The surface this antibody Fv covers is a stretch of β-strands and neighbouring loops, where hydrophobic side chains lie among histidines, arginines and aspartates. It belongs to a DUF2188 domain-containing protein from Brevundimonas sp.

Target sequence: MITSGRHVISGLRGGWRVRMTGAHKATRVFPTREEAIAFARAETRREGGDLFIHNDDGTVDDVRTYERRVG

Starting Fv: VH: EVQLQQSGTVLARPGTSVKMSCKASGYTFTNYPMHWVKQRPGQGLEWIGSIRPYNGKTNYKQKFKGKAKLTAVTSASTAYMEVNSLTNEDSAVYYCTRDDDLGVLEYWGQGTLVTVSA VL: DIQMTQTTSSLSASLGDRVTIGCRASQDLYGVLNWYQQKPDGAVRLLIYYRNNLQSGVPSRFSGSGSGTHFSLTISNLEQEDIGTYFCHQNMNSPLTFGSGTKLEIK

Here is the predicted structure of the unmutated complex.
């Protein structure tokens, strides 16, 4: 029963949020989508798991899976 | 505790409209999308659409565009769905359900039964 | 549109059994797949989200698995309260779609 994965979603008042699967509060907020993706990718690569990138309409746009880095 | 309390059973005539409500409590209403789901008797679940209460933005399944209208009144923490031009095919239970903003339908209302008959 | 197929429409099992309910998608979901339970009275609750994450308050005898286009919900040690209809659901693409449901009965 492993909760893993990070989500990049647009913010209600602008900006871009990174949240863990099942969490209701953002881990971090960024001015741009690219910055949010870069942060979420780096953390997901380190821990292993899935990165979910959401469309503006709330559906998932892109899913990337990373093996845990040793190291 | 998150709760979604839906309005009561509706008996409606063909050709009329029905507007049903979904009152939310236990969370900040404007922080999460609200979805609506249809279930005809003995059938499965069919997604109708969603609304973001913060700005009123809606998304609809194509067959429900023009048929269903989703609105929200933030001061009352209440989402509404109006279904127009009712026919027997609109007889169903309609659920509101709160999206956790990751597309997961996390909490569900108890459903509103709509029966359309002459 | 992504079609969700639950080929088993009803399933009968005994208390204490291990039950597996399948769901197939018409294209890869990348784990963007959720499971819901509808009780006989119509009440619906989330069980499993994003393939294998257990919702808070759901007993640990429920688990999810699968990848690509094939997914399963497993109930270990079946209890009387598990009677109901189980739906898979995808939120990978709009429109959101559900499987047709698998009704679980206790014999």
């Amino acid at each position: 029963m492993i909760t893993s994965g990070r989500h990049v979603i647009s913010g209600l008042r602008g900006g871009w949020r990174v949240r863990m699967t099942g969490a209701h509060k953002a881990t971090r907020v960024f001015p741009t989508r690219e910055e949010a993706i870069a942060f979420a990718r780096a953390e997901t690569r380190r821990e292993g798991g899935d990165l979910f990138i959401h469309n503006d309409d709330g559906t998932v746009d892109d899913v990337r899976t990373y093996e845990r880095r040793v190291g | 505790e998150v709760q979604l309390q839906q309005s009561g059973t509706v008996l409606a005539r063909p050709g009329t409209s029905v507007k049903m409500s979904c009152k939310a409590s236990g969370y900040t209403f404007t922080n999460y999308p609200m979805h609506w789901v249809k279930q005809r008797p003995g059938q499965g679940l069919e997604w109708i659409g969603s609304i973001r209460p913060y700005n009123g933005k809606t998304n609809y399944k194509q067959k429900f565009k023009g048929k269903a209208k989703l609105t929200a009144v933030t001061s009352a923490s209440t989402a509404y769905m109006e279904v127009n031009s009712l026919t027997n095919e609109d007889s169903a239970v309609y659920y509101c359900t709160r999206d956790d903003d990751l597309g997961v339908l996390e909490y569900w209302g108890q459903g509103t039964l709509v029966t359309v008959s002459a | 549109d992504i079609q969700m197929t639950q080929t088993t429409s009803s399933l009968s099992a005994s208390l204490g059994d291990r039950v597996t309910i399948g769901c197939r998608a018409s294209q890869d979901l990348y784990g963007v797949l959720n499971w819901y339970q509808q009780k006989p009275d119509g009440a619906v609750r989330l069980l499993i989200y994003y393939r294998n994450n257990l919702q808070s308050g759901v007993p640990s005898r429920f688990s999810g698995s699968g990848s690509g286009t094939h997914f399963s919900l497993t109930i270990s040690n079946l209890e009387q309260e598990d009677i109901g209809t189980y739906f898979c659901h995808q939120n990978m693409n709009s429109p959101l779609t559900f499987g047709s449901g698998t009704k679980l009965e206790i014999k």

Structures and binding effects here are a model's predictions, presumably reasonable guesses, and none is measured. Binder residues carry HC or LC for heavy or light chain, numbered sequentially along each; unprefixed residues are the target's. Each mutant is compared with the parent sequence, the best design so far.

## HC Y32V, HC G103A, LC S94W

What are these swaps predicted to do to binding? Likely diminish it greatly. HC Y32V removes the hydroxyl that could hydrogen-bond to H24. The other swaps add bulk where HC G103 grazes G58 and LC S94 grazes D57 and T59. Crowding is plausible, but the mutant cannot be placed reliably on the target.

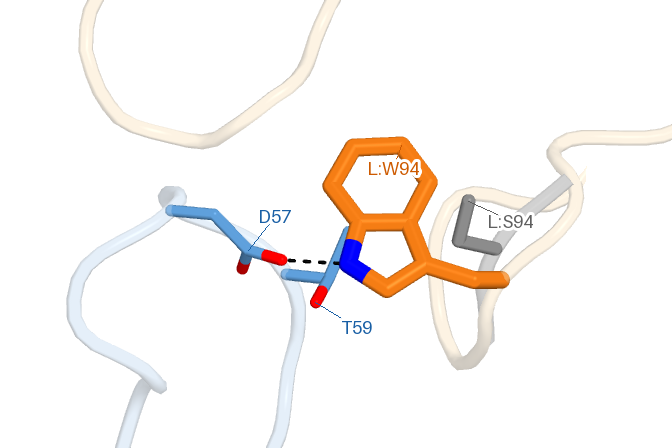
LC S94W beside D57 and T59, with the old side chain gray, the new one orange and target residues blue. The close-ups each come from a single predicted structure, whose polar contacts are dashed; the description keeps to bonds found in a majority of the models.

## HC Y32E, LC Y50R

How does this pair alter recognition of the target? Predicted recognition worsens sharply. The parent's HC Y32 bonds to H24, while LC Y50, in CDR-L2, lies against H7, T21 and F52. Charged replacements may suit these sites poorly, though their own contacts are uncertain.

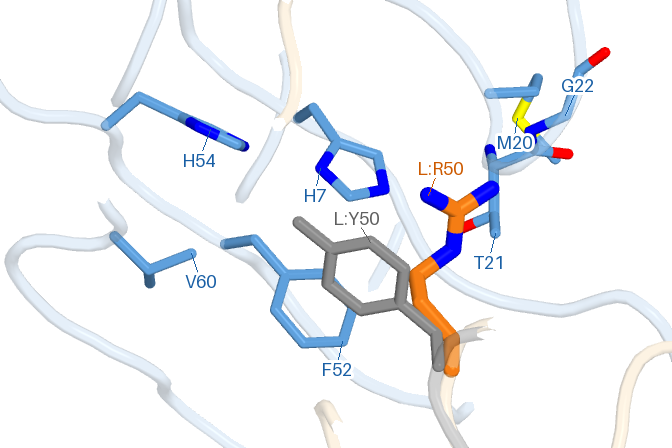
LC Y50R, laid onto the parent's pose, near H7, T21 and F52.

## HC T30I, LC Y50S

Is this mutant worth synthesizing if we are after tighter predicted binding? No, it is expected to bind far worse, and no dependable pose emerges. HC T30 only brushes L12, so suspicion falls on LC Y50S: serine is presumably too small to cover H7, T21 and F52.

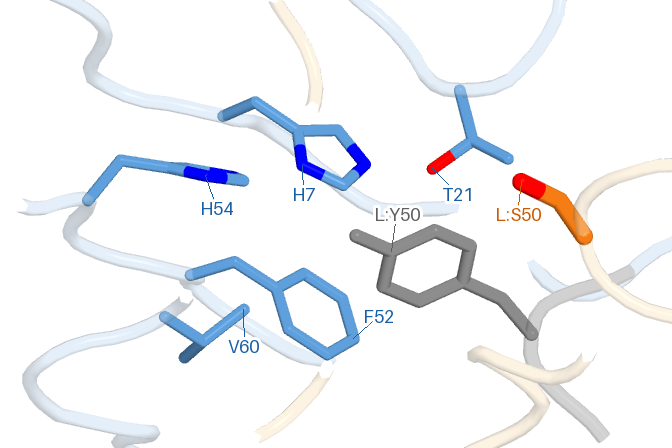
LC Y50S with H7, T21 and F52.

## HC D101T, LC N91Y

Do these swaps undermine what the parent sequence does well? Yes, modelled binding weakens. Neutral threonine cannot keep the salt bridge from HC D101, in CDR-H3, to R17. LC N91 bonds to V60 backbone to backbone, which a bulky tyrosine might disturb. With the pose unsettled, either could be responsible.

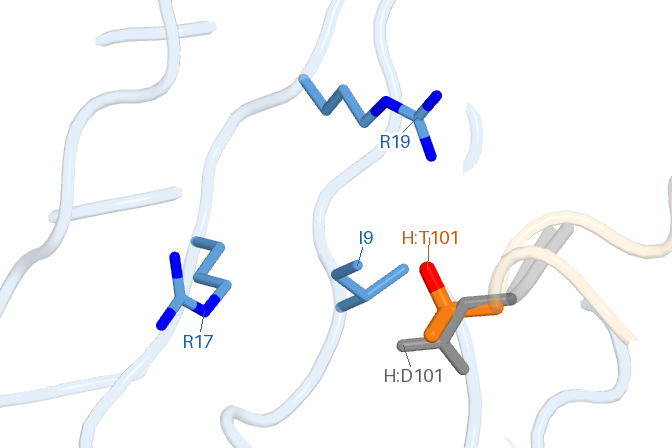
HC D101T beside I9, R17 and R19.

## HC D100V, LC Y50R, LC S94Y

Should we expect the target to be held less tightly after these swaps? Yes, far less tightly in the prediction, with no trustworthy pose. HC D100 has a backbone hydrogen bond with R19, and LC S94 makes little contact. Losing the LC Y50 ring is a recurring suspect, although it has never been removed alone.

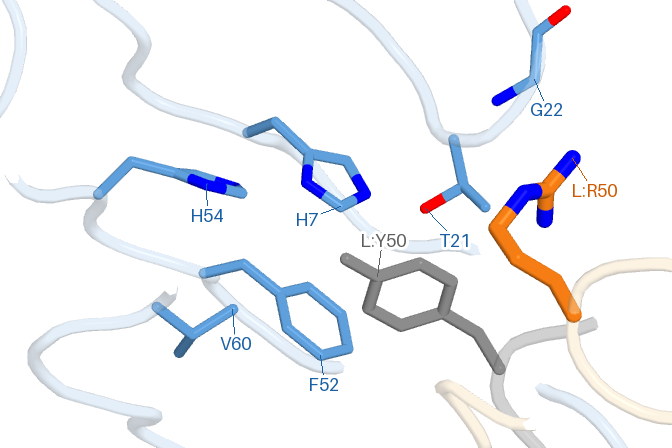
LC Y50R among H7, T21, F52 and H54.

## HC D99Q, LC M92Y

Would we regret ordering this pair? No, predicted binding improves greatly, and this becomes the parent sequence. HC D99 has no stable contact, whereas glutamine hydrogen-bonds to the backbone of D57. Removing a negative charge near this acidic loop may also help. LC Y92 keeps methionine's packing against V60, gives up V63, and pairs its backbone with that of V60.

Elsewhere, HC D101 gains I9 and a salt bridge to R19, and HC L102 trades I9 for T21. The bonds from HC Y32 to H24 and HC D100 to R19 disappear. Neither swap can claim this rearrangement alone.

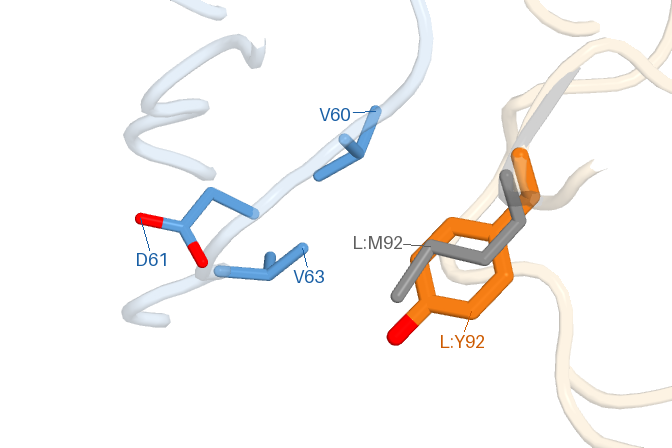
LC M92Y beside V60, D61 and V63.

## HC L102Y, LC V32I, LC N52G

What should we expect these swaps to do to binding? Probably weaken it severely. HC L102 nestles against H7, R19 and T21, and LC V32 against F52 and V60, while LC N52 hardly reaches I2. The two packed sites may lack room for larger side chains, but the mutant's placement is too uncertain to tell.

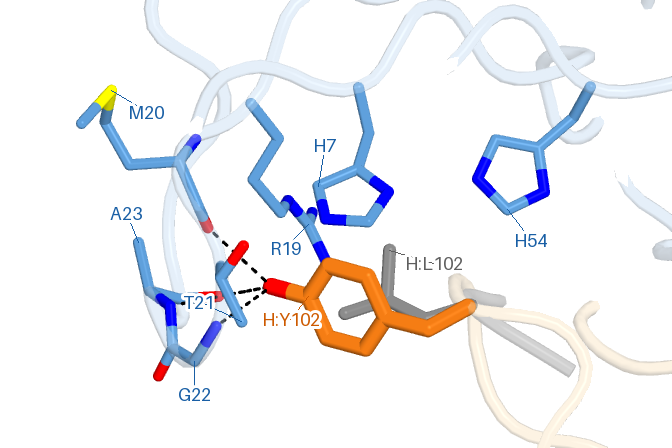
HC L102Y with H7, R19, T21 and H54.

## HC N31D, LC N53Y

How does recognition change with this pair? It is predicted to improve, and both swaps carry forward. In CDR-H1, HC N31 rests on L12; aspartate brings a charge that pairs with R13. LC N53 only skims T21 and G22, whereas tyrosine's broad ring covers them and I2, and the residue hydrogen-bonds to the backbone of T3. Either gain could matter.

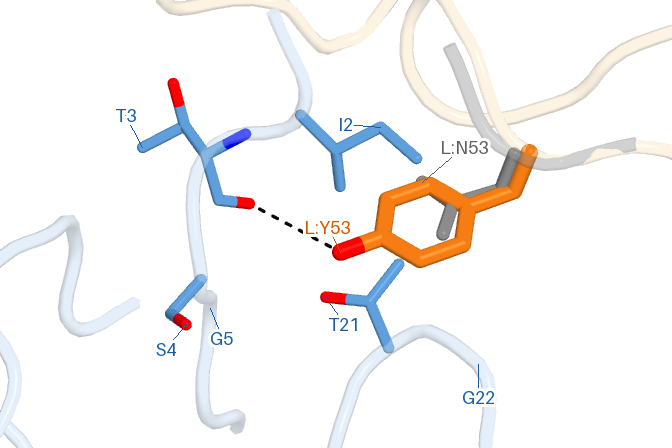
LC N53Y near I2, T3, T21 and G22.

## HC P33W, LC Y30R, LC N91H

If we want tighter predicted binding, is this trio worth making? Yes, likely so, and it becomes the parent sequence. HC P33 has no lasting contact, but tryptophan lies against D57 and hydrogen-bonds to the backbone of D56. In CDR-L1, LC R30 preserves tyrosine's contact with V63 and adds a hydrogen bond to T65, as suits a long side chain with a polar tip. LC H91, like asparagine, merely brushes G58, T59 and V60.

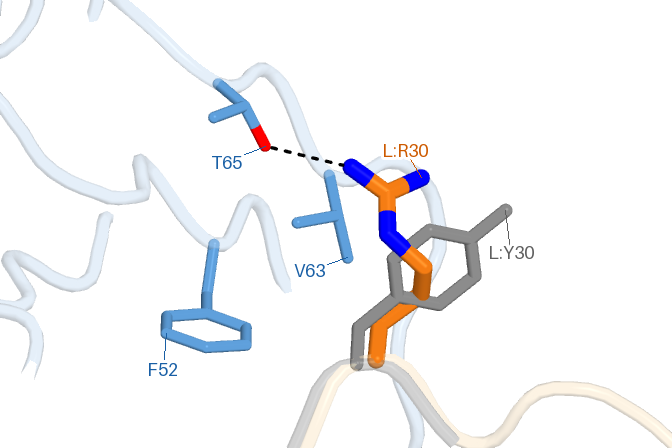
LC Y30R with F52, V63 and T65.

## LC Q55E, LC Y92L

Does this pair undercut the parent's strengths? No, its computed binding keeps pace, though the parent stays. LC position 55 has no steady contact either way. LC L92 retains both the packing and the backbone bond with V60, suggesting that an aromatic ring is unnecessary here.

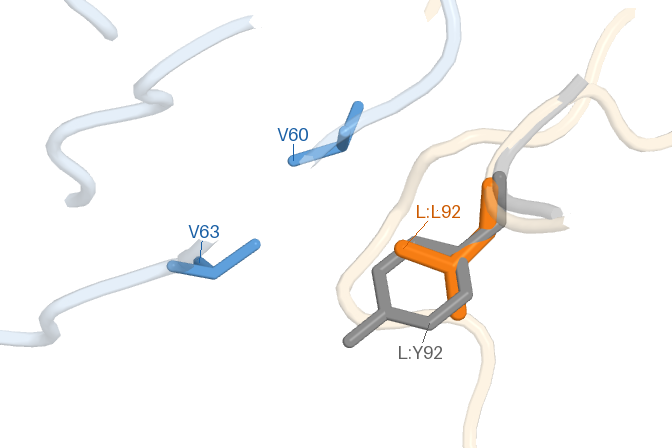
LC Y92L beside V60 and V63.

## LC R30M, LC L96A

Will these swaps loosen the hold on the target? Yes, a looser hold is expected. LC M30 still meets V63 but loses the hydrogen bond to T65, and LC A96 loses leucine's faint contact with T59. The V60 backbone bond shifts from LC Y92 to LC H91. New contacts, HC K57 with D56 and LC Y50 with V60, apparently fail to compensate.

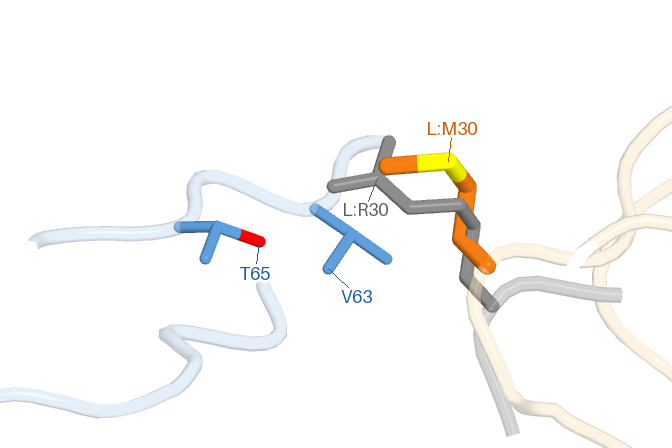
LC R30M beside V63 and T65.

## HC D101W, LC H91D

Is this an order we would regret? Probably, since modelled binding gets much worse. Tryptophan spreads across H7, I9 and R19 through G22, but forfeits aspartate's salt bridges to R17 and R19, and HC L102 loses R19. LC D91 gains a backbone bond to V60, and HC K57 pairs with D56. Broader contact seems a poor substitute for charge pairing with the arginines, although the new charge at LC D91 could also cost something.

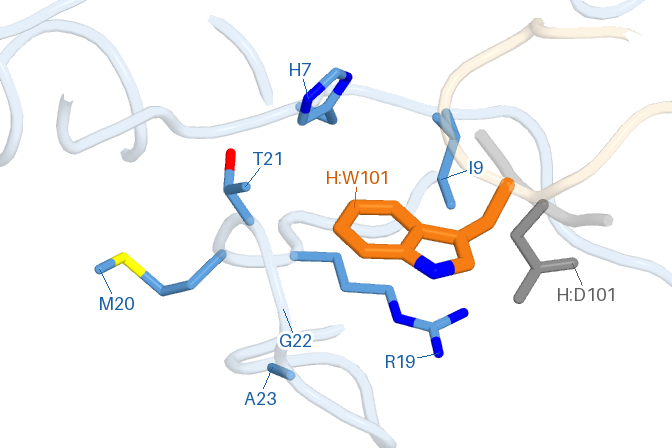
HC D101W with H7, I9, R19 and T21.

## HC R52I, LC R51Y

What is this pair expected to do to binding? Likely nothing much, so the parent stays. In CDR-H2, HC I52 keeps arginine's contact with L12 but drops its salt bridge to D56. LC position 51 grazes M1 and T3 either way. The bridge may be dispensable, or offset by new contacts from HC T30 and HC Y54 to R13.

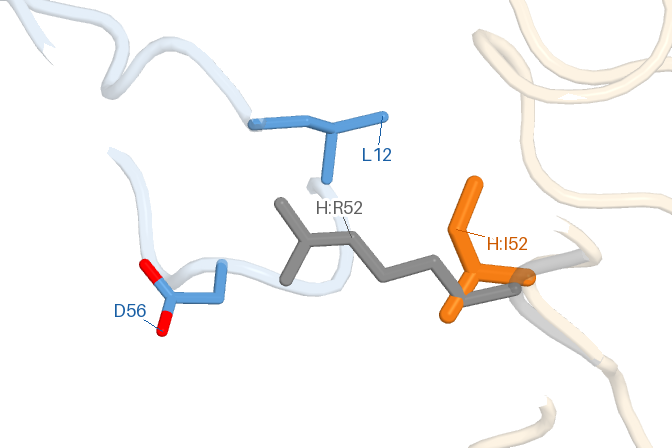
HC R52I near L12 and D56.

## HC W33I, HC N55D, LC H91N

How do these swaps affect recognition? Predicted recognition is about the same, and none is kept. HC I33 still rests on D57 without tryptophan's bond to D56, while HC T30 gains a hydrogen bond to R13. HC position 55 stays out of steady contact, and LC position 91 stays marginal. Packing against D57 may be enough.

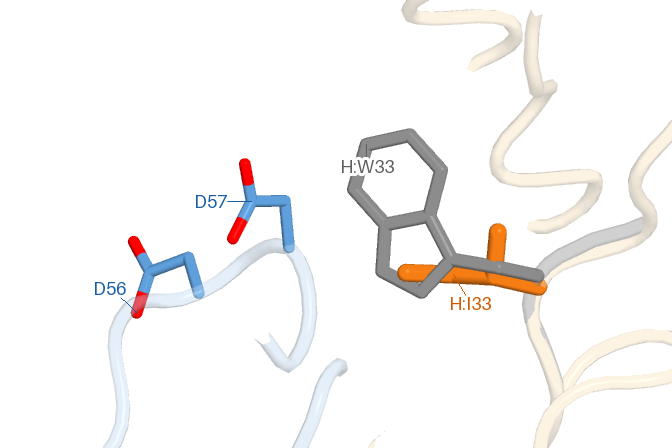
HC W33I beside D56 and D57.

## HC R52K, HC N59A

Does this mutant merit synthesis for a tighter predicted grip? Probably not; computed binding looks unchanged, and the parent stays. Lysine only skims L12 and D56, where arginine packs and forms a salt bridge, and alanine loses a glancing contact with D57. Again, HC R52 appears to contribute little.

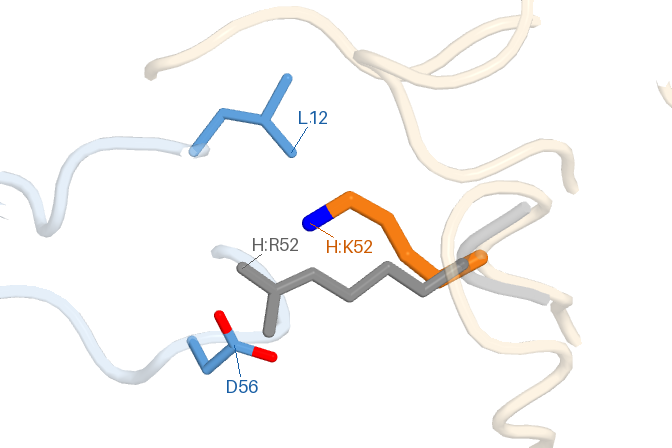
HC R52K near L12 and D56.

## LC V32Y, LC H91Y, LC N93M

Is the target expected to be bound less tightly with this trio? Yes, much less tightly, the model predicts. LC Y32 keeps valine's contacts with F52 and V60 and adds hydrogen bonds to H7 and H54, while LC Y91 and LC M93 scarcely reach T59. HC L102 regains I9, but LC Y50 loses H7 and F52, and LC Y49 loses T21. The added bulk plausibly displaces useful neighbours.

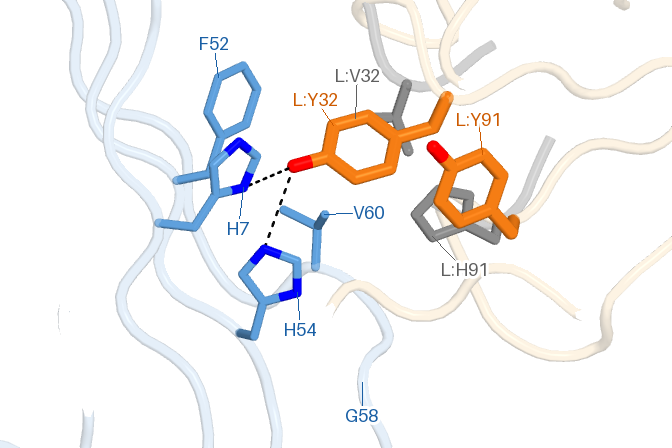
LC V32Y and LC H91Y with H7, F52, H54, G58 and V60.

## What the predictions favor

The best design carries HC N31D, HC P33W, HC D99Q, LC Y30R, LC N53Y, LC N91H and LC M92Y, and is predicted to bind far better than the start.

Its sequence: VH: EVQLQQSGTVLARPGTSVKMSCKASGYTFTDYWMHWVKQRPGQGLEWIGSIRPYNGKTNYKQKFKGKAKLTAVTSASTAYMEVNSLTNEDSAVYYCTRQDDLGVLEYWGQGTLVTVSA VL: DIQMTQTTSSLSASLGDRVTIGCRASQDLRGVLNWYQQKPDGAVRLLIYYRNYLQSGVPSRFSGSGSGTHFSLTISNLEQEDIGTYFCHQHYNSPLTFGSGTKLEIK

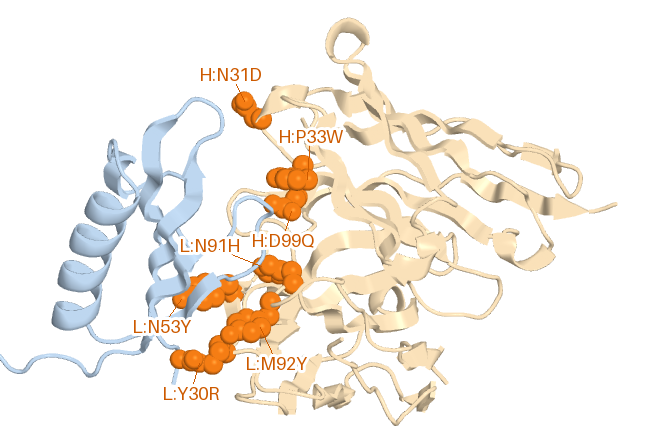
The whole final complex, with the target pale blue, the binder pale orange and side chains that differ from the start as orange spheres.

Because swaps always come in groups, each position's preference is an inference. At the centre, the predictions favor an acid at HC 101 facing R17 and R19, tyrosine at LC 50 over H7, T21 and F52, and modest aliphatic side chains at HC 102 and LC 32.

Around that core, they favor a neutral hydrogen-bond donor at HC 99 for the D57 backbone, an acid at HC 31 for R13, tyrosine at LC 53 for T3, T21 and G22, and arginine at LC 30 for V63 and T65. Aromatic or branched hydrophobic residues both serve at HC 33 and LC 92, and HC 52 is tolerant.

They argue against removing the LC Y50 ring, giving up the HC D101 charge, or enlarging HC L102 and LC V32, even when the larger side chain makes new contacts of its own.